# Antibody replacements against a CHC2 zinc finger protein

The target is a CHC2 zinc finger domain-containing protein from Pelagicoccus sp. SDUM812002, possibly just one domain of it. Its site spans helices, strands and loops, mixing charged and hydrophobic side chains.

Target sequence: MGKYVNKDSVLRIKKAVEICDHIQSQFPLRRDGELLRGCSPFCGDPRNQCLAVDRTKQRFRCERTGIAGDVIEFEMRSNGIEFVEAVEMLALEYDVYIEYGRTRGFENRRRLNRQ

The binder is an antibody Fv with heavy (HC) and light (LC) chains, each numbered sequentially.

Starting design: VH: QVQLQQSGAELVKPGASVKLSCKASGYNFNYDIIYWVKQRPGQGLEWIGEIFTFDDDTNFNEKFKSKATLTVDKSSSTAYMQLSSLTSEDSAVYYCTRGPILNYWGQGTLVTVSA VL: DIQMTQSPASLSVSVGETVTITCRASENINGALAWYQQKQGKSPQLLVYAASELADGVPSRFSGSGSGTQYSLKINSLQSEDFGSYYCQHTYSDRYTFGGGTKLEIK

In silico complex, binder last:
């Protein structure tokens, strides 16, 4: 029953969103060598600084829980939401066009034309 | 129900290759990280590597980087691990598992390398 | 890589006793440690993560503790279904090292 977002739309999100800047807009991060670090929303102890964010790889990791991934995974886990909703939130925030549906029929062509 | 169903036991000769499968169900396989773990009797558990099912990005334990190749087939919701140039050291049970805190494990696939 | 030294390698105990299994990391892992139980012929099952957090469905007789380089799993009032092997694992870096395991045998 869920919506489907095609791969090209997801790739546009990942290209438009820089993970360190995105996370830093919500959570304080500080430089620690080649990484940025801050309090992890996943591990519950704000003093441990267990969130590590890698600008080169565009990945995050919570060192205590092992929760890791890209910026879409971060949105899913930190907000308790599913994949499509996380993509939709990032698309709205960063003004990224996304396409829905299982085929490229009338509905997909109509949406592209409106954009 | 999240499930990971692995392929059956393999008996193979030294120098050959084998391809193990891990079929996922009960969740969105197209945006997930699949981890692979080796267990030799008496040697415990070893991480082999991981694959991000969306874009096929991989990260390997350096020990296994030349031994294992990780792939996915999204249409069948199946992750694969190919082991090459098999030796007796490769005889083990191999697990696929999901998520950074490893709450979901396949049942394991026994590989026996025998002349 | 961070080395995980787990002890004891095996242990024979009676039902009702209290068991402590230890895991030492070669460097500070800041509480980034998980414990797994593996029963004979089965896949590993998560018991504890973040050093002290019980996974869902794990009985309260299990507890994890520790910090820095020293960590422990404690099983109070051992039950017959608790026999099997136990493994620690650090999650501190993207190099996920397991301990060597502890085989728990019930007398």
């Amino acid at each position: 029953m869920g919506k489907y977002v095609n791969k090209d739309s997801v790739l546009r999100i990942k290209k438009a969103v820089e993970i360190c800047d995105h996370i830093q807009s919500q959570f304080p991060l500080r430089r620690d060598g080649e990484l940025l670090r801050g309090c992890s929303p996943f591990c519950g102890d704000p003093r441990n600084q267990c969130l590590a964010v890698d600008r080169t790889k565009q990945r995050f990791r919570c060192e205590r829980t092992g929760i890791a991934g890209d910026v879409i995974e971060f949105e899913m886990r930190s907000n308790g939401i599913e994949f499509v909703e996380a993509v939709e939130m990032l698309a709205l925030e960063y003004d990224v066009y996304i396409e829905y549906g299982r085929t490229r029929g009338f509905e997909n062509r109509r949406r592209l034309n409106r954009q | 129900q999240v499930q990971l169903q692995q392929s059956g036991a393999e008996l193979v000769k030294p120098g050959a290759s084998v391809k193990l499968s891990c079929k996922a169900s009960g969740y969105n396989f197209n945006y997930d990280i699949i981890y692979w773990v080796k267990q030799r009797p008496g040697q415990g558990l070893e991480w082999i590597g991981e694959i991000f099912t969306f874009d096929d990005d991989t990260n390997f334990n350096e020990k296994f980087k030349s031994k294992a190749t990780l792939t996915v087939d999204k249409s069948s919701s199946t992750a694969y691990m190919q082991l090459s140039s098999l030796t007796s050291e490769d005889s083990a049970v191999y697990y696929c598992t999901r998520g950074p805190i490893l709450n979901y494990w396949g049942q394991g696939t026994l590989v026996t390398v025998s002349a | 890589d961070i080395q995980m030294t787990q002890s004891p390698a095996s242990l024979s105990v009676s039902v009702g006793e209290t068991v402590t299994i230890t895991c030492r990391a070669s460097e500070n892992i800041n509480g980034a440690l998980a414990w797994y139980q593996q029963k004979q012929g089965k896949s590993p099952q998560l018991l504890v993560y973040a050093a002290s957090e019980l996974a869902d469905g794990v009985p309260s007789r299990f507890s994890g503790s520790g910090s820095g380089t020293q960590y422990s799993l404690k099983i109070n009032s051992l039950q017959s279904e608790d026999f099997g092997s136990y493994y620690c694992q650090h999650t501190y870096s993207d190099r996920y090292t397991f301990g060597g395991g502890t085989k728990l045998e019930i007398k």

All structures and outcomes here are computed predictions about the interface, not measurements. Each round makes one replacement in the parent sequence, the best design so far. Residues without an HC or LC label belong to the target.

## Round 1: HC phenylalanine 54 to tyrosine

Problem: HC Phe54, in CDR-H2, packs against Lys7, Val10 and Leu11. What does adding a hydroxyl do?

Solution: Predicted affinity falls sharply, and no reliable pose emerges. A polar tip may suit this largely hydrophobic patch poorly.

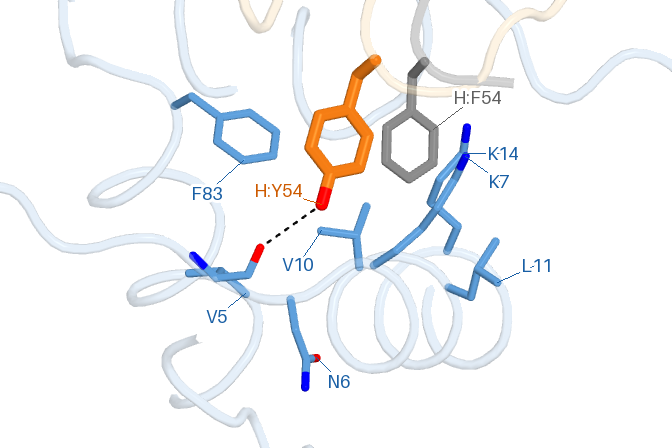
HC phenylalanine 54 to tyrosine near Lys7, Val10 and Leu11, with the old side chain gray, the new orange and target residues blue. These views use one predicted model apiece and draw its polar contacts as dashes; the text counts only contacts that most of the models share.

## Round 2: HC asparagine 28 to lysine

Problem: HC Asn28, in CDR-H1, only grazes Phe83. How does a long, positive side chain fare?

Solution: It comes out behind in the prediction, with an uncertain pose. So faint an original contact does not explain the loss.

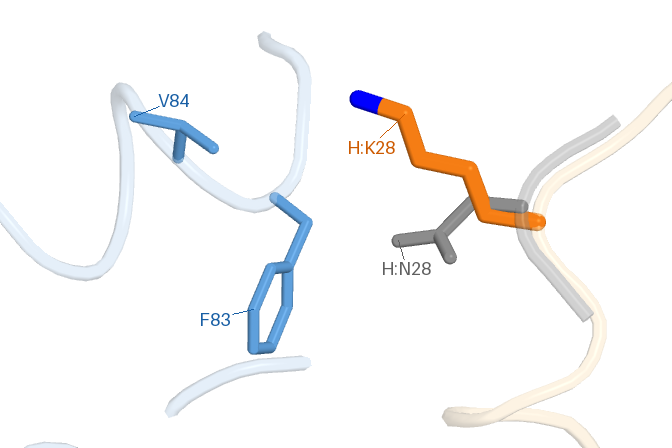
HC asparagine 28 to lysine near Phe83 and Val84.

## Round 3: LC threonine 91 to tyrosine

Problem: LC Thr91, in CDR-L3, hydrogen-bonds to Arg61 through its backbone, and also to Glu63's backbone. What happens with an aromatic ring here?

Solution: The calculation strongly disfavors it and cannot place the antibody confidently. The ring may crowd out those close bonds.

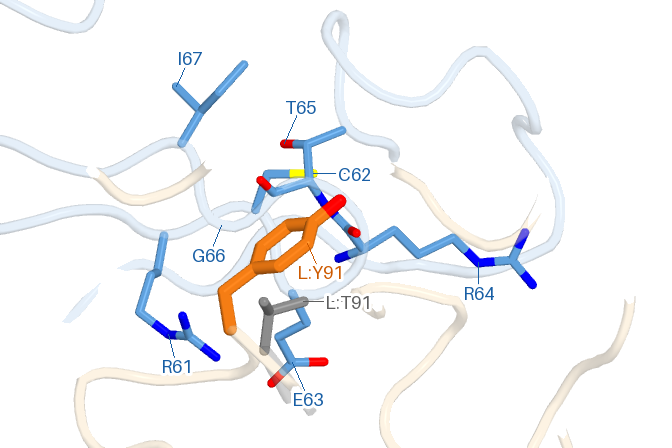
LC threonine 91 to tyrosine, overlaid on the parent's pose near Arg61 and Glu63.

## Round 4: LC serine 93 to aspartate

Problem: The backbone of LC Ser93 hydrogen-bonds to Arg61. What does a negative side chain do?

Solution: The variant is a much poorer predicted binder, lacking a dependable pose. Despite the complementary charge, aspartate may disturb the loop shape that presents the backbone.

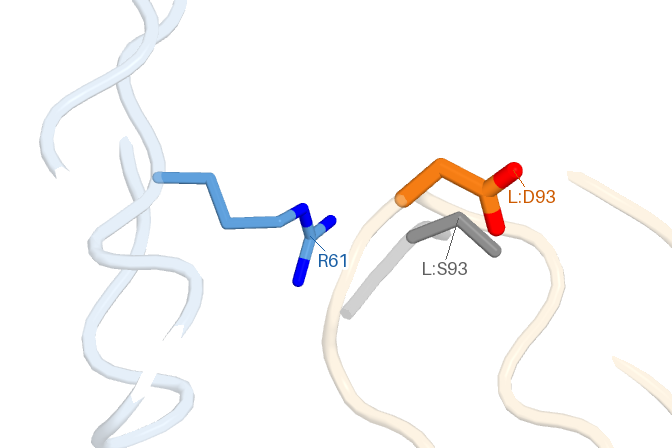
LC serine 93 to aspartate beside Arg61.

## Round 5: LC alanine 50 to aspartate

Problem: LC Ala50, in CDR-L2, packs against Arg64 and shares a backbone-to-backbone hydrogen bond with it. How does a carboxylate compare?

Solution: It is predicted to destabilize the complex greatly, leaving the pose unresolved. So close an approach may leave little room for a larger, charged group.

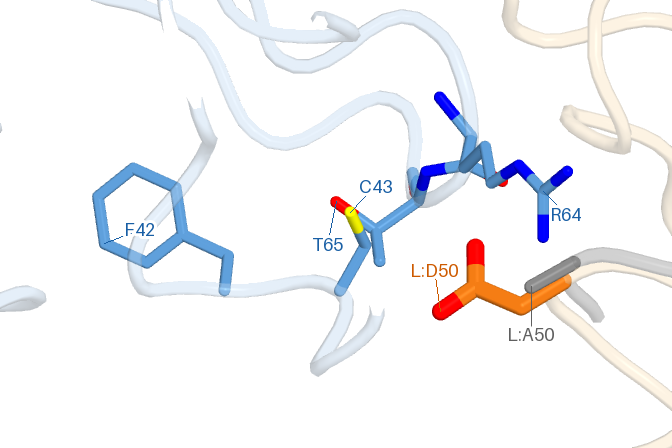
LC alanine 50 to aspartate, overlaid on the parent's pose near Arg64 and Thr65.

## Round 6: LC leucine 33 to proline

Problem: LC Leu33, in CDR-L1, makes no consistent target contact. Does proline change anything?

Solution: Predicted affinity drops, and the placement is uncertain. Contacts offer no explanation, though proline could distort the backbone next to LC Ala32, which touches Glu63.

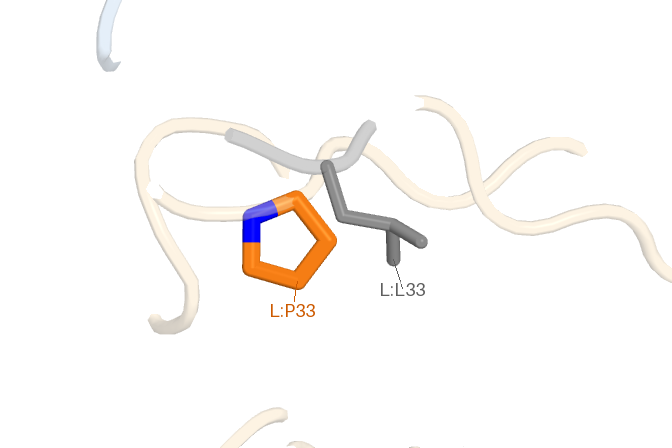
LC leucine 33 to proline, with no target residue close enough to draw.

## Round 7: LC serine 93 to threonine

Problem: LC Ser93 binds Arg61 through its backbone in the model. What does an extra methyl group do?

Solution: The variant is disfavored by the calculation, though less than aspartate, and has no trustworthy pose. Both results suggest that this loop position prefers serine's small size.

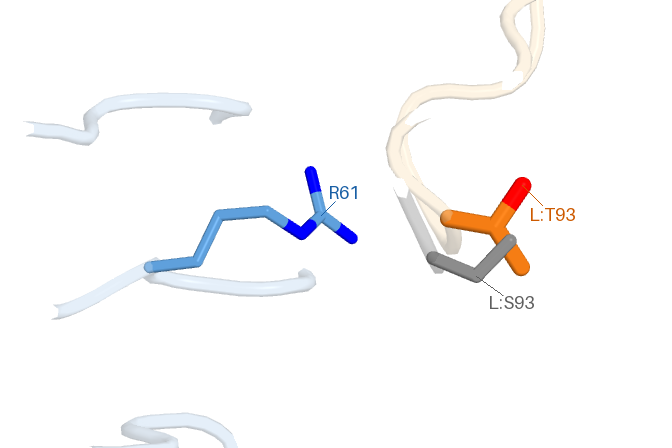
LC serine 93 to threonine beside Arg61.

## Round 8: LC tyrosine 96 to leucine

Problem: LC Tyr96, in CDR-L3, rests against Arg61. How does an aliphatic side chain fare?

Solution: It comes out far behind in the prediction, without a settled pose. Arginine often pairs well with aromatic rings, which leucine probably cannot mimic.

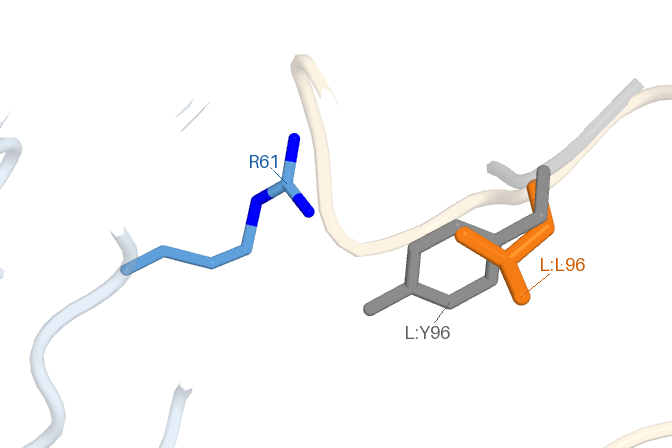
LC tyrosine 96 to leucine, overlaid on the parent's pose beside Arg61.

## Round 9: HC phenylalanine 54 to leucine

Problem: HC Phe54 contacts Lys7, Val10 and Leu11. What follows from a smaller hydrophobic residue?

Solution: Predicted affinity falls steeply, and the docking is uncertain. Taken with round 1, this suggests that both the ring's shape and its nonpolar character matter.

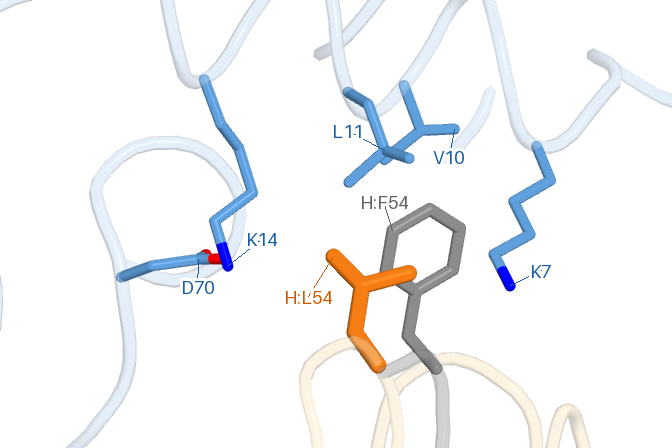
HC phenylalanine 54 to leucine near Lys7, Val10 and Leu11.

## Round 10: HC phenylalanine 52 to tyrosine

Problem: HC Phe52, in CDR-H2, packs against Asp70. What does a hydroxyl contribute here?

Solution: The result is a poorer predicted binder with no firm pose. Tyrosine could in principle hydrogen-bond to aspartate, so the known contact leaves this loss unexplained.

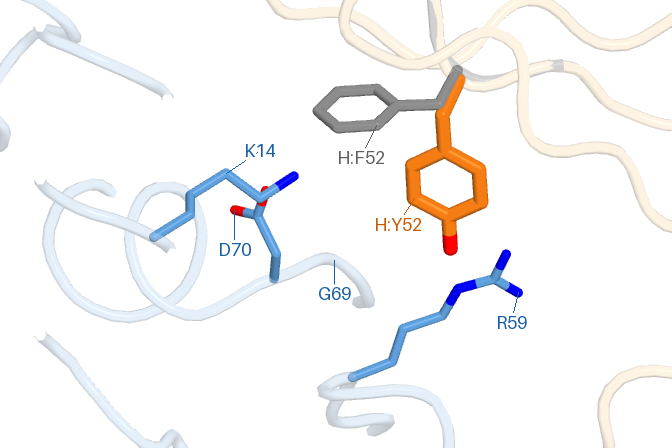
HC phenylalanine 52 to tyrosine near Arg59 and Asp70.

## Round 11: HC tyrosine 31 to phenylalanine

Problem: HC Tyr31, in CDR-H1, hydrogen-bonds to Asp70 and packs against it, Ile72 and Phe83. What does removing the hydroxyl do?

Solution: The calculation heavily disfavors it and yields no convincing pose. Asp70 probably needs a hydrogen-bond donor here.

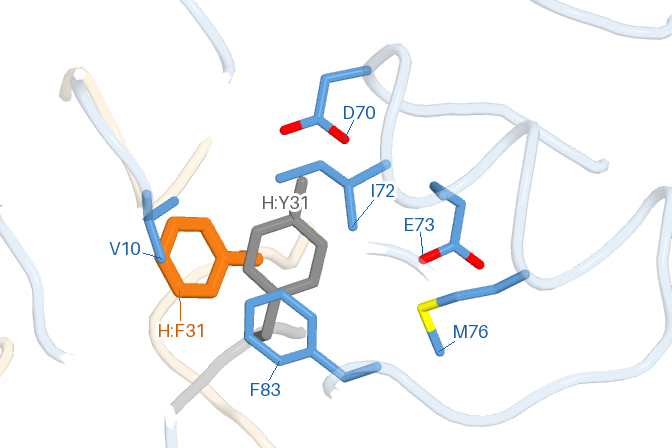
HC tyrosine 31 to phenylalanine near Asp70, Ile72 and Phe83.

## Round 12: LC tyrosine 92 to glutamate

Problem: LC Tyr92, in CDR-L3, lies against Glu63. How does an acidic side chain compare?

Solution: It is predicted to destabilize the complex severely, and the pose is unreliable. Lost ring packing and repulsion from Glu63 are plausible causes. The starting design remains the parent sequence.

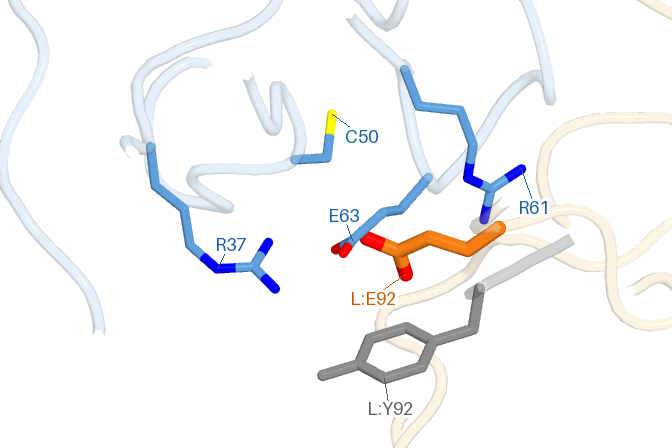
LC tyrosine 92 to glutamate, overlaid on the parent's pose near Arg37 and Glu63.

## Round 13: HC isoleucine 101 to glutamine

Problem: HC Ile101, in CDR-H3, packs against Thr65. What happens with a polar amide?

Solution: Predicted affinity rises, and the replacement joins the parent sequence. HC Gln101 keeps the packing and hydrogen-bonds to Thr65's backbone, probably satisfying a polar group that isoleucine cannot. Elsewhere, HC Asp57 gains a salt bridge with Lys57, LC Tyr92 packs against Arg37, and LC Ser93's backbone bonds to Glu63.

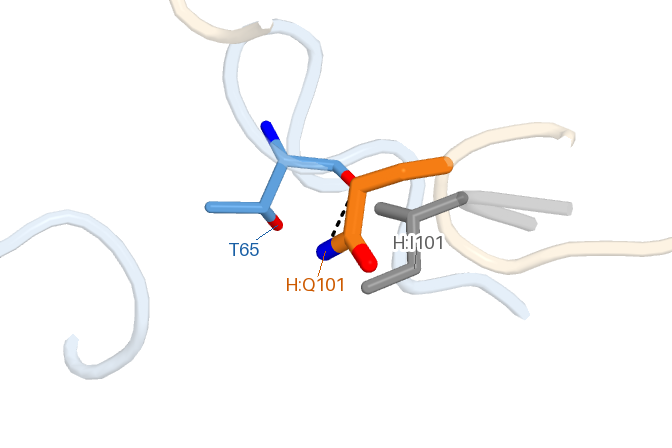
HC isoleucine 101 to glutamine beside Thr65.

## Round 14: LC glycine 31 to lysine

Problem: LC Gly31, in CDR-L1, just brushes Arg64. What does a long, positive side chain do?

Solution: It comes out ahead in the prediction and is carried forward. LC Lys31 packs against Arg64, and LC Asn30 gains a hydrogen bond to that arginine, while LC Ala50 loses its backbone bond there. The added contact apparently outweighs any like-charge repulsion.

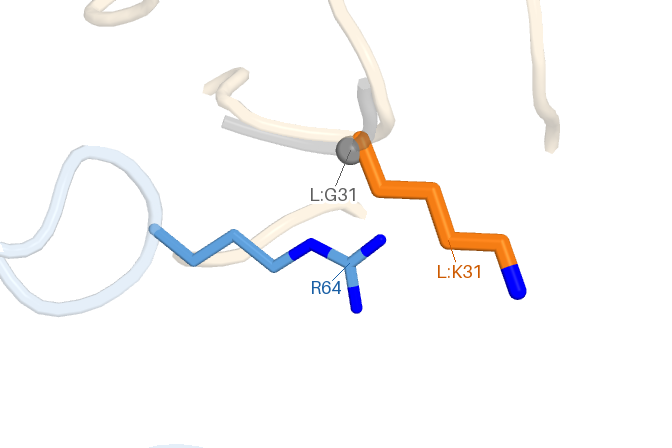
LC glycine 31 to lysine beside Arg64.

## Round 15: HC tyrosine 31 to arginine

Problem: In the current parent sequence, HC Tyr31 hydrogen-bonds to Asp70 and packs against Ile72, Glu73 and Phe83. How does arginine compare?

Solution: It is predicted to stabilize the complex and is kept. HC Arg31 forms salt bridges with Asp70 and Glu73 while still touching Phe83. Unlike phenylalanine, it remains a hydrogen-bond donor, and its charge likely suits the acidic pair.

Elsewhere, HC Tyr35 gains a hydrogen bond and HC Glu50 a salt bridge, both with Arg61. HC Phe54 leaves Val10 and meets Gly69, HC Phe52 leaves Asp70, and HC Asp55 loses its salt bridge with Lys14.

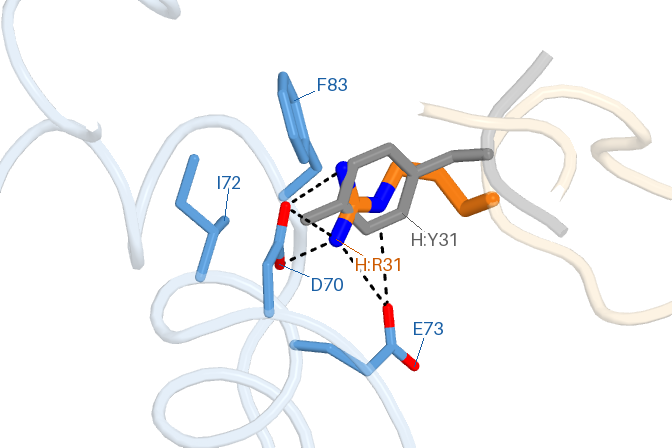
HC tyrosine 31 to arginine near Asp70, Glu73 and Phe83.

## The resulting design

The best design combines HC Gln101, LC Lys31 and HC Arg31. It is a far better predicted binder than the start, with a confidently modelled interface.

Final design: VH: QVQLQQSGAELVKPGASVKLSCKASGYNFNRDIIYWVKQRPGQGLEWIGEIFTFDDDTNFNEKFKSKATLTVDKSSSTAYMQLSSLTSEDSAVYYCTRGPQLNYWGQGTLVTVSA VL: DIQMTQSPASLSVSVGETVTITCRASENINKALAWYQQKQGKSPQLLVYAASELADGVPSRFSGSGSGTQYSLKINSLQSEDFGSYYCQHTYSDRYTFGGGTKLEIK

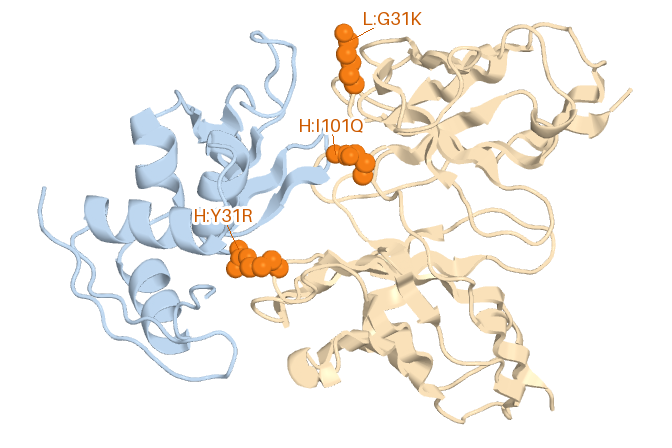
The whole final complex, with the target pale blue, the binder pale orange and changed side chains as orange spheres.

## What this target wants

The predictions favor a positive hydrogen-bond donor at HC 31 facing Asp70 and Glu73, an amide at HC 101 reaching Thr65's backbone, and a long side chain such as lysine at LC 31 against Arg64. In the final model, HC Tyr35, HC Glu50, LC Asp94 and LC Tyr96 surround Arg61 with hydroxyls and negative charges, while HC Asp57 pairs with Lys57 and Arg59.

They also favor keeping phenylalanine at HC 52 and 54, tyrosine at LC 92 and 96, and small residues at LC 50, 91 and 93, although these were varied only in the starting design. Changes to avoid include phenylalanine at HC 31, lysine at HC 28, proline at LC 33, and acids at LC 50, 92 or 93, even with a target arginine nearby.